# Reading a nanobody interface on a DUF2185 protein

The surface this nanobody covers combines hydrophobic strand residues with an acidic loop. It belongs to a bacterial DUF2185 domain-containing protein. Every structure and binding outcome here is a computer prediction, not a measurement.

Target: MIEPWPFLDPRNVAVFTTQSVLENRAPILMVTHDEDDGSWQFLDGTVPKTEDGRIMGLEEIVSKDHSILELADLPEGWMAYRQTPLSPWKRMKHGSSNYEE

Starting nanobody: QVQLQESGGGLVQAGGSLRLSCAASGITISTYRAAWYRQTPGKQRERIAIINIAGIPRYVDSVKGRFTISRDDAKNTMYLQMNSLIPEDTAVYYCNLRRMLLDDLLNFWGRGTQVTVSS

In silico complex, binder last:
């Protein structure tokens, strides 16, 4: 069990990832914290196909890559990106959806 | 091919209730944010309820306490329970599945169902 737990979200909250990240075939290079619904996505920096999406618990994702702990305070509507698993995270505001979408 | 099909709309007296359903085919809803929108003539389409992949809902103020969004991932269907309806709720209601990935938006809409609340 990871202690202390720095996220406001519970350890077992469902988060989005891909089959390649889940199977350790690709690193986590991009993280989003969505403005609309507060959900989290953990991606390898590519756009996954519809069939490649997977749901995991948040603590499970952190156990795969402890650098994710640095992003516990990433605000809704923001994303973090890095070029390699050894690169520092760079944060930027992610485009938010409008009512018309 | 993805299809979203709303049902359960119609004419109802003020104070009444309706339950809208949105059945999805060609897509598994479990990894998408689900939402209900509504639109009246001359206005922009308004998102009134969302439910995320973790099952956590959010509502606009005008429907809080009256409307309940839910999802049943096993049935591949989402719902909107609408209670204490008022004439201002008259609109076309659309279901929506969405996932934003980088700059790409996966966004699917139903055809809409009319809800008419008479006084």
């Amino acid at each position: 069990m990871i202690e202390p737990w720095p996220f406001l979200d519970p350890r077992n909250v469902a988060v989005f990832t891909t089959q390649s990240v889940l199977e350790n075939r690709a690193p986590i290079l991009m993280v989003t914290h969505d403005e609309d619904d507060g959900s989290w996505q953990f991606l390898d920096g590519t756009v996954p196909k519809t069939e490649d999406g997977r749901i995991m618990g948040l603590e499970e994702i952190v156990s795969k890559d402890h650098s994710i702990l640095e992003l516990a305070d990433l605000p809704e509507g923001w994303m973090a990106y890095r070029q390699t698993p050894l690169s520092p995270w760079k944060r930027m505001k992610h485009g938010s959806s409008n009512y018309e979408e | 091919q993805v299809q979203l099909q709303e049902s359960g709309g119609g004419l109802v007296q003020a104070g009444g209730s309706l339950r809208l359903s949105c059945a999805a085919s060609g897509i598994t809803i479990s990894t998408y944010r689900a939402a209900w929108y509504r639109q009246t003539p001359g206005k922009q389409r308004e998102r009134i309820a969302i439910i995320n992949i973790a099952g956590i809902p959010r509502y606009v103020d005008s429907v809080k306490g009256r409307f309940t969004i839910s999802r049943d991932d096993a049935k591949n269907t989402m719902y909107l329970q609408m209670n204490s309806l008022i004439p201002e709720d008259t609109a076309v209601y659309y279901c929506n599945l969405r996932r934003m990935l980088l700059d790409d938006l996966l966004n699917f809409w139903g055809r809409g169902t009319q809800v008419t609340v008479s006084s």

Numbering runs sequentially along each chain, without an antibody scheme. All mutations are in the binder. Each variant is built on and compared with the current lead, initially the starting nanobody, and its mutations are kept only if it does better.

## Thr31Ser

Q: With Thr31Ser, is predicted binding tightened or loosened?

A: Loosened, by the look of it. In CDR1, Thr31 rests against target Phe16 and Ile55. Serine lacks a methyl group that may help this packing, and the variant has no reliable pose.

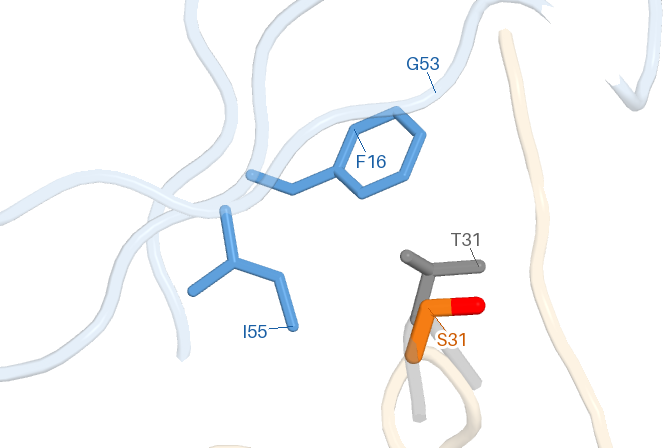
Thr31Ser near target Phe16 and Ile55, with the old side chain gray, the new one orange and target residues blue. Here and below, any dashes link polar atoms that lie close in one sampled model; the text counts only contacts that most of the models share.

## Arg58Asn/Leu105Lys

Q: Is Arg58Asn/Leu105Lys a weaker or stronger partner for the target?

A: Much weaker, the model suggests. Arg58 in CDR2 hydrogen-bonds to the target's Glu35 backbone, lies against its Asp37 and forms a salt bridge with its Glu76. Leu105 in CDR3 has no lasting contact, so suspicion falls on losing the arginine, though the variant's placement is uncertain.

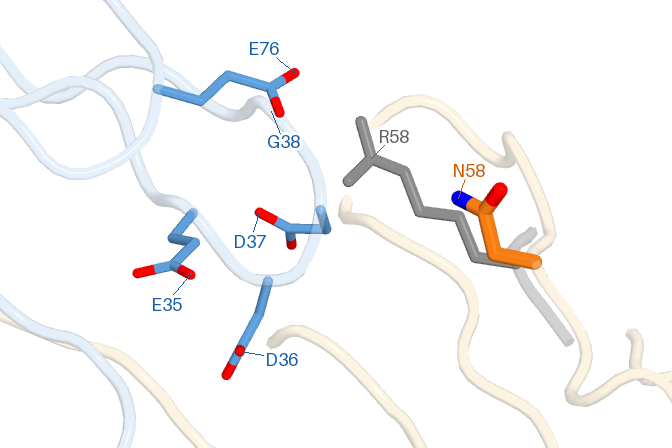
Arg58Asn near target Glu35, Asp37 and Glu76.

## Ile53Leu/Met100Leu

Q: Up, down or flat: how does Ile53Leu/Met100Leu affect predicted binding?

A: Down. Ile53 in CDR2 covers target Ala14, Val15 and Phe16, while Met100 in CDR3 touches target His94 and bonds through its backbone to target Gln41. Leucine keeps both positions hydrophobic but reshapes them. No dependable pose shows which change matters.

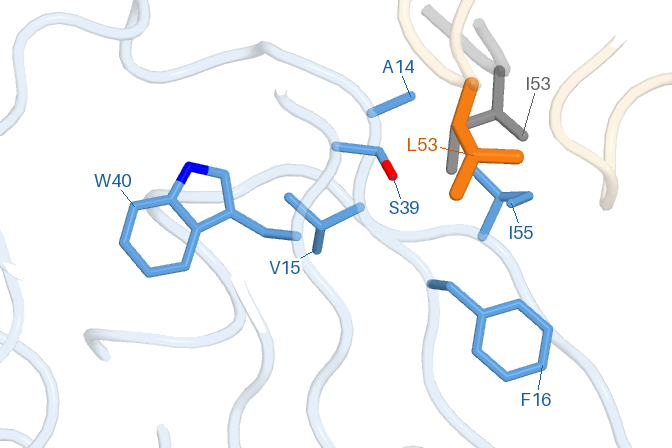
Ile53Leu near target Ala14, Val15 and Phe16.

## Arg58Asn

Q: Does Arg58Asn alone tighten or loosen predicted binding?

A: It loosens it greatly, leaving no convincing pose, so this mutation is harmful even without Leu105Lys. Short, neutral asparagine cannot form the salt bridge with target Glu76 and probably falls short of the acidic loop.

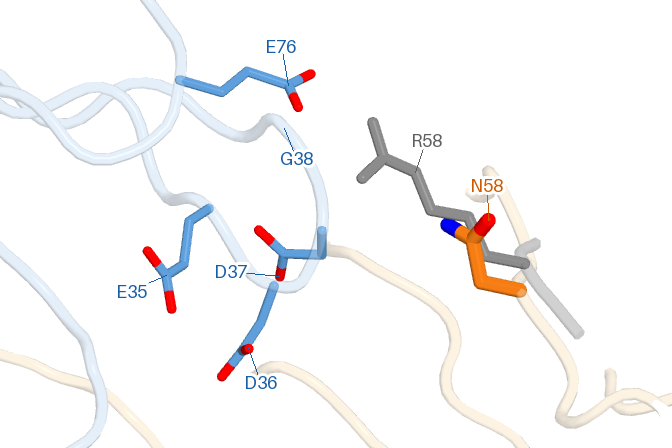
Arg58Asn near target Glu35, Asp36, Asp37 and Glu76.

## Asn52Ser/Arg58Gln

Q: Does Asn52Ser/Arg58Gln make a weaker or stronger partner?

A: A far weaker one is predicted. Asn52 in CDR2 nestles against target Asp37 and hydrogen-bonds to its backbone. Serine shortens that reach, and glutamine removes the charge facing target Glu76. Either could contribute, and the model cannot place the variant with confidence.

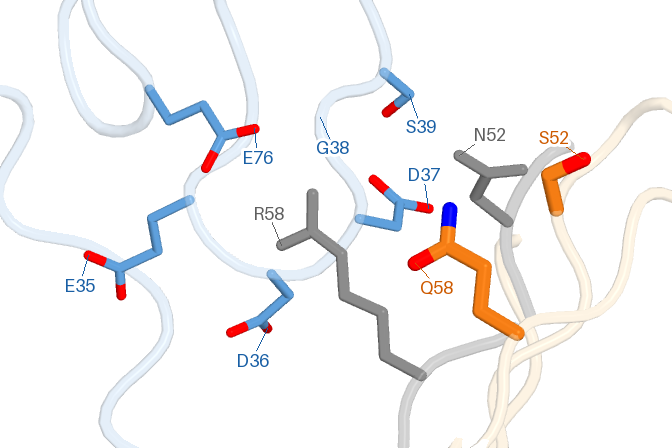
Asn52Ser and Arg58Gln near target Asp37 and Glu76.

## Ile27Ser/Arg33Phe

Q: Is predicted binding up, down or flat with Ile27Ser/Arg33Phe?

A: Sharply down, with no trustworthy pose. Both sit in CDR1, where Ile27 makes no regular contact but Arg33 pairs with target Asp36 and leans on target Asp37. An uncharged ring among carboxylates is the likelier problem.

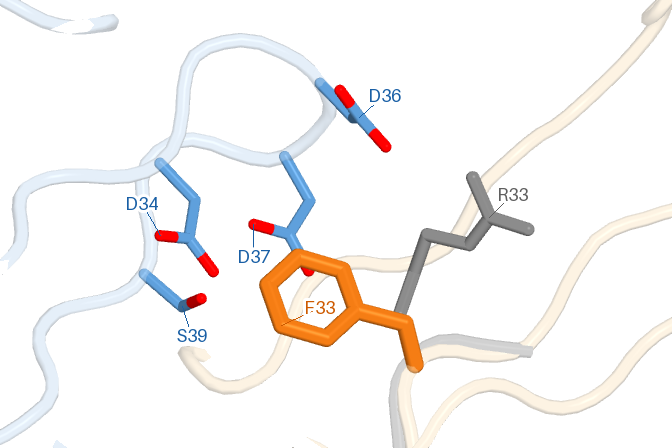
Arg33Phe near target Asp36 and Asp37, with the variant overlaid on the earlier pose.

## Ile53Thr

Q: With Ile53Thr, is the modelled grip tightened or loosened?

A: Loosened considerably, and the pose becomes uncertain. Threonine keeps isoleucine's branching but is smaller and polar, so it presumably covers target Ala14, Val15 and Phe16 poorly.

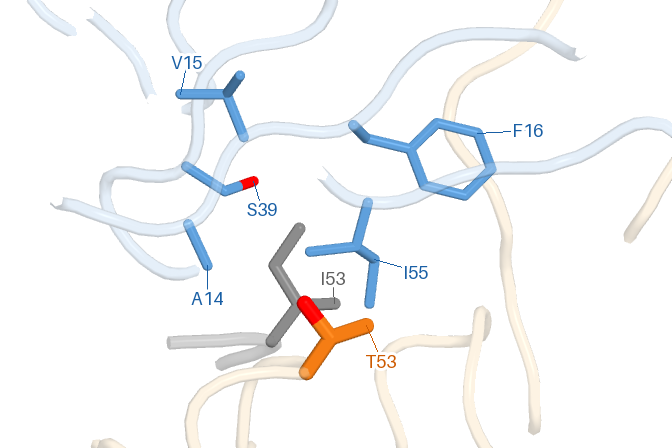
Ile53Thr near target Ala14, Phe16 and Ile55.

## Arg33Gln/Asp104Pro

Q: Is Arg33Gln/Asp104Pro a weaker or stronger partner?

A: Weaker, by prediction. Glutamine cannot keep the salt bridge with target Asp36, and proline may constrain CDR3 where Asp104 meets target Val47. The pose is unresolved, and the two effects cannot be separated.

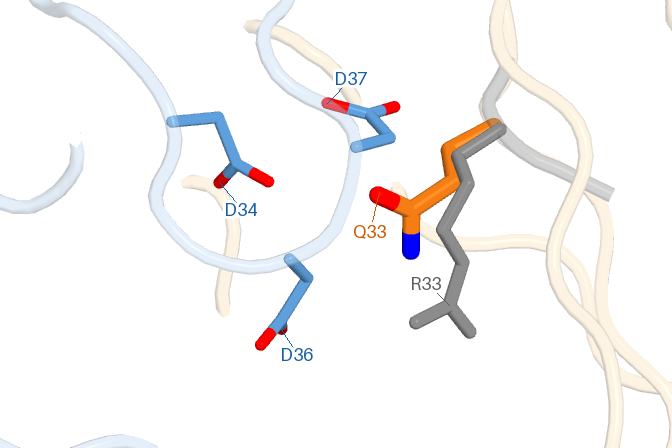
Arg33Gln near target Asp34, Asp36 and Asp37.

## Leu101Phe/Leu102Ile

Q: Up, down or flat: where does Leu101Phe/Leu102Ile send predicted binding?

A: Down. In CDR3, Leu101 fits against target Phe16, Leu43 and Pro48, and Leu102 against target Met30 and Gly45 through Val47. Both replacements are hydrophobic, so shape may be the issue, but no firm pose confirms this.

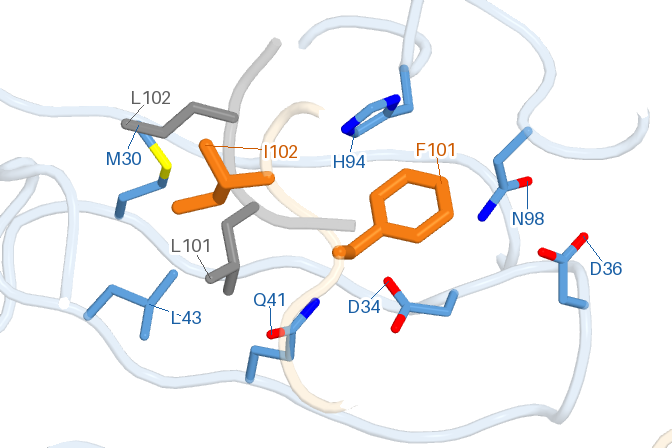
Leu101Phe and Leu102Ile near target Met30, Gln41 and Leu43.

## Ala54Asn/Leu105Ile

Q: With Ala54Asn/Leu105Ile, is predicted binding tightened or loosened?

A: Tightened, and this becomes the current lead. Ala54 in CDR2 only grazes target Val13 and Ala14, whereas asparagine settles against both and hydrogen-bonds to the latter's backbone. Ile105 brushes target Thr50. Binder Arg33 gains salt bridges with target Asp34 and Asp37, although Met100 loses its backbone bond. The asparagine's new bond plausibly helps, but neither mutation is tested alone.

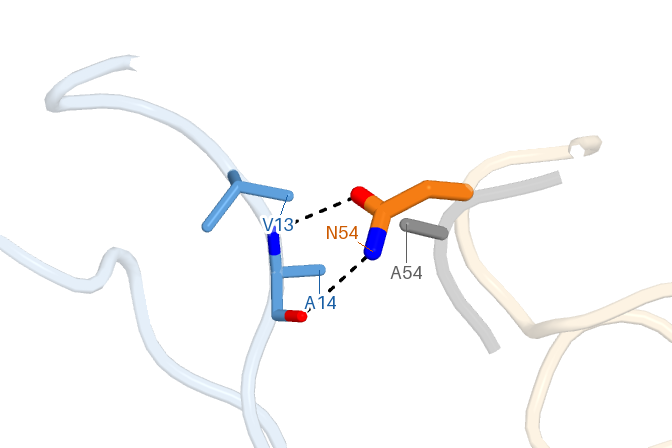
Ala54Asn near target Val13 and Ala14.

## Leu106Glu

Q: Is Leu106Glu a weaker or stronger partner for the target?

A: Stronger, the model suggests, so it joins the current lead. Leu106 in CDR3 rests on target Thr50, while glutamate merely skims target Glu51 and Gly53. Binder Arg33 picks up a hydrogen bond to target Gln41, but the glutamate's own contacts do not explain the gain.

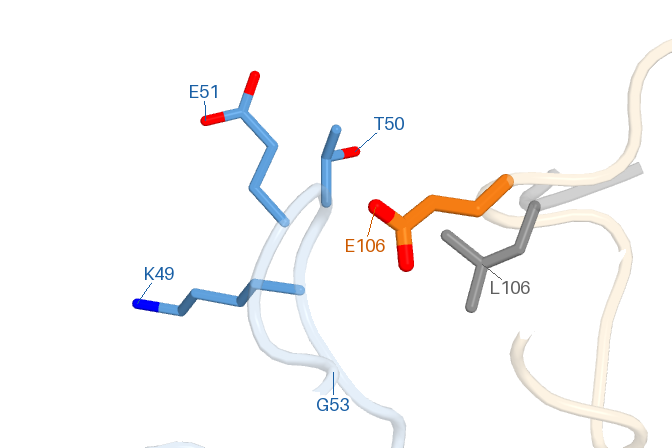
Leu106Glu near target Thr50, Glu51 and Gly53.

## Asn54Leu/Arg58His

Q: Up, down or flat: how does Asn54Leu/Arg58His affect predicted binding?

A: Steeply down, with no credible pose. Leucine's side chain cannot hydrogen-bond to the target's Ala14 backbone, and histidine, shorter than arginine and mostly neutral, is probably a poor partner for target Glu76.

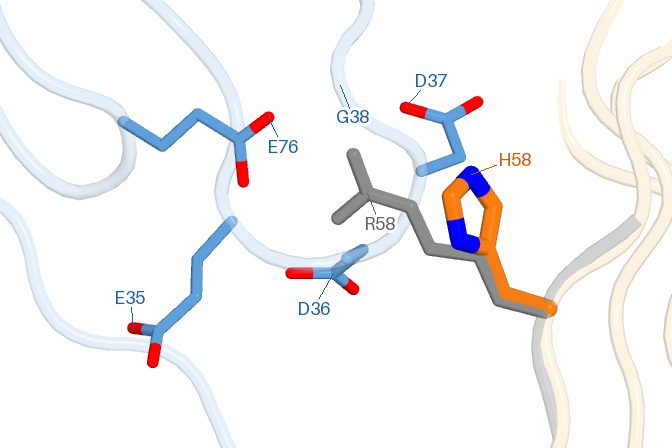
Arg58His near target Glu35 and Glu76, with the variant overlaid on the earlier pose.

## Thr31Ile/Ile105Ser

Q: Does Thr31Ile/Ile105Ser tighten or loosen predicted binding?

A: It loosens it greatly. Ile31 touches target Ile55 just as threonine does, but Ser105 gives up the packing that Ile105 has by now on target Lys49 and Thr50. Binder Arg33 also trades target Asp34 for Asp36. The lost packing may matter, though the blame cannot be assigned.

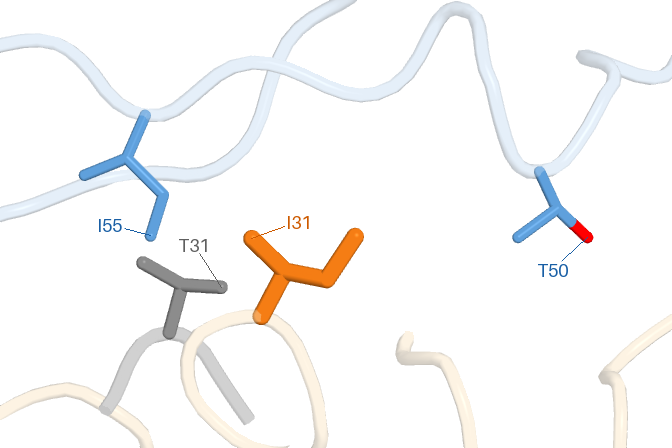
Thr31Ile near target Thr50 and Ile55.

## Ile53Phe/Asn54Met

Q: Does Ile53Phe/Asn54Met make a weaker or stronger partner?

A: A much weaker one is predicted, in a different pose. Position 53 leaves target Ala14, Phe16 and Ile55 for the region around target Pro48 and Lys49. Met54 lands on target Phe16, Gly53 and Arg54, and the bond to target Ala14 is gone. The bulkier pair apparently does not fit the original site.

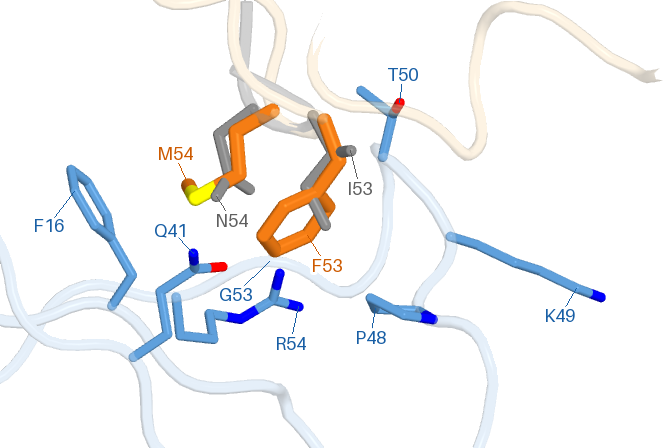
Ile53Phe and Asn54Met near target Phe16, Pro48 and Gly53, with the old binder overlaid on the new pose.

## Arg99His/Leu102Ile

Q: Is predicted binding up, down or flat with Arg99His/Leu102Ile?

A: Down. In CDR3, His99 keeps arginine's contact with target Gly53 but exchanges target Phe16 for Thr50. Ile102 adds target Met30 to the leucine's contact with target Leu43. Binder Arg33 loses its bond to target Gln41, while binder Arg98 gains a salt bridge with target Asp36. These mixed changes offer no clear explanation.

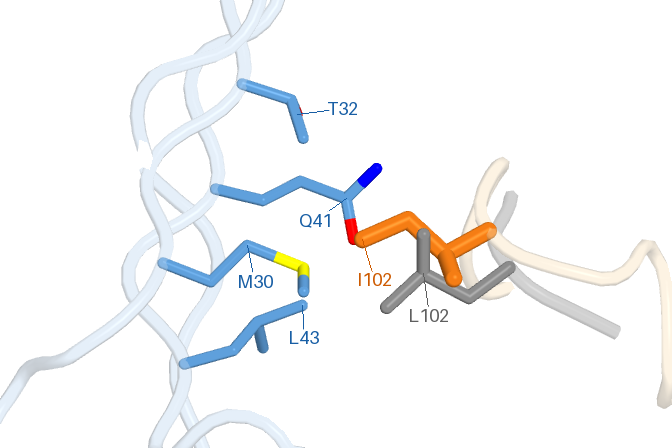
Leu102Ile near target Met30 and Leu43.

## Arg99Met/Met100Arg

Q: With Arg99Met/Met100Arg, is predicted binding tightened or loosened?

A: Tightened, making this the current lead. The pose shifts, and position 99 moves from target Phe16 and Gly53 to Thr50. Where Met100 makes only glancing contacts, Arg100 forms a salt bridge with target Asp34, a backbone bond to target Gln41, and both packing and a hydrogen bond with target Tyr99. Binder Arg33 switches from target Asp34 to Asp36. The positive charge seems better placed at 100, though the two mutations share the credit.

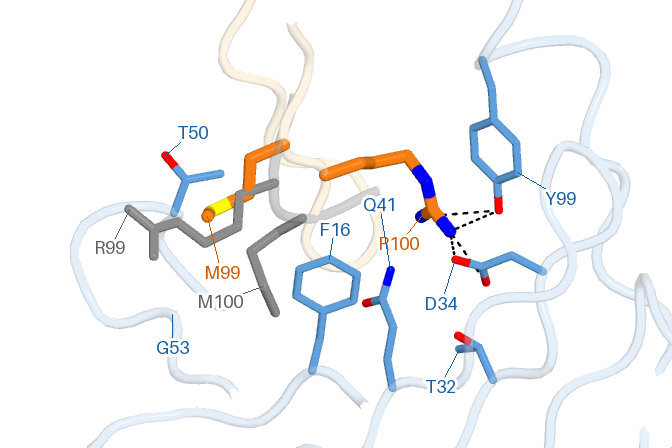
Arg99Met and Met100Arg near target Asp34, Gln41, Thr50 and Tyr99.

## Ile53Phe/Asp104His

Q: Is Ile53Phe/Asp104His a weaker or stronger partner?

A: Far weaker, by prediction. Phe53 keeps isoleucine's contacts and adds target Val15 and Ser39, but its neighbour Asn54 slips off target Val13. Asp104, now lying against target Lys49 and Thr50 and bonded to the latter's backbone, gives way to a histidine that touches only target Val47. Crowding at 53 or the lost bond could be responsible.

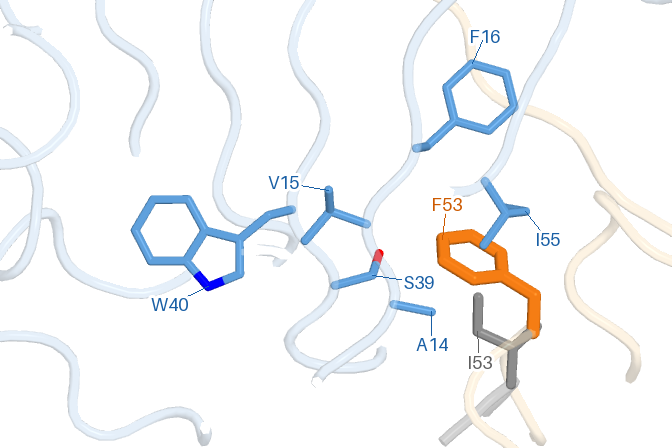
Ile53Phe near target Ala14, Phe16, Ser39 and Ile55.

## Arg58Gln

Q: Up, down or flat: how does Arg58Gln affect predicted binding?

A: A long way down. Glutamine keeps the hydrogen bond to the target's Asp36 backbone but loses arginine's bond to target Glu35, its packing on target Asp36 and Asp37, and its salt bridge with target Glu76. Polarity without arginine's length and charge seems insufficient.

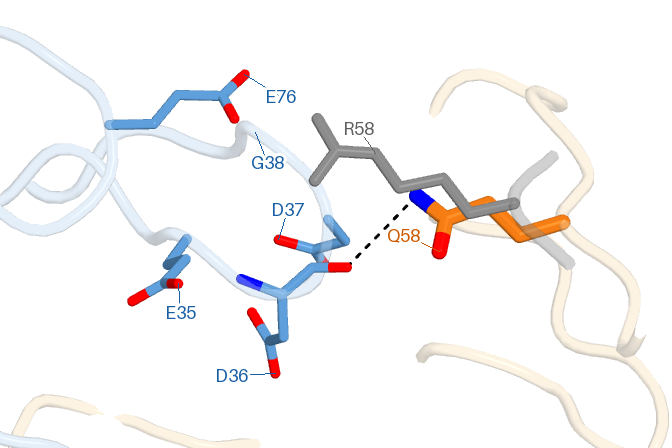
Arg58Gln near target Glu35, Asp36, Asp37 and Glu76.

## What the target asks of a binder

The best design carries Ala54Asn/Arg99Met/Met100Arg/Leu105Ile/Leu106Glu. It is predicted to bind far better than the starting nanobody, with a confidently modelled interface.

Final nanobody: QVQLQESGGGLVQAGGSLRLSCAASGITISTYRAAWYRQTPGKQRERIAIININGIPRYVDSVKGRFTISRDDAKNTMYLQMNSLIPEDTAVYYCNLRMRLLDDIENFWGRGTQVTVSS

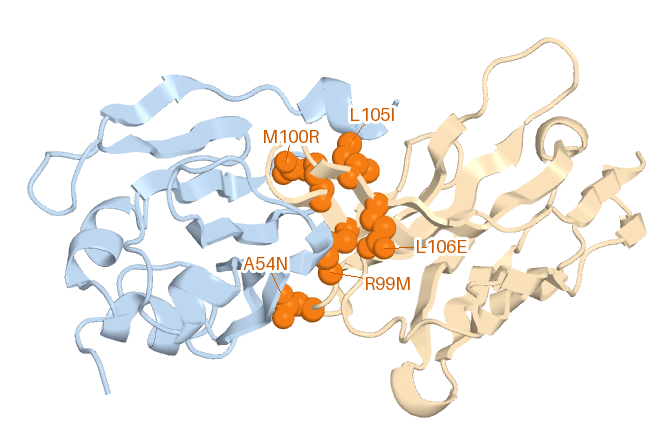
The final complex, with the target pale blue, the binder pale orange and side chains that differ from the start as orange spheres.

The predictions favor arginines facing the target's acidic residues. Binder Arg58, paired with target Glu76, has the clearest support, since asparagine and glutamine each cause a large predicted loss alone. Binder Arg33 and Arg98 meet target Asp36, and Arg100 meets target Asp34.

On the target's hydrophobic patch of Ala14, Phe16 and Ile55, they favor isoleucine at binder position 53, with Thr31 nearby. The binder's asparagines at 52 and 54 supply hydrogen bonds to the target backbone.

In CDR3, the favored design rests Leu101 and Leu102 on target Phe16, Met30 and Pro48, and gathers Met99, Asp104 and Glu106 around target Thr50. Glutamate does better than leucine at 106, for reasons that remain unclear.

The predictions argue against removing the charge at binder position 58, making 53 smaller and polar, or trimming 31 to serine. With less certainty, because the mutations come in pairs, they also discourage neutral residues at 33, aromatic bulk at 53 or 101, and replacing Asn54, Leu102 or Asp104.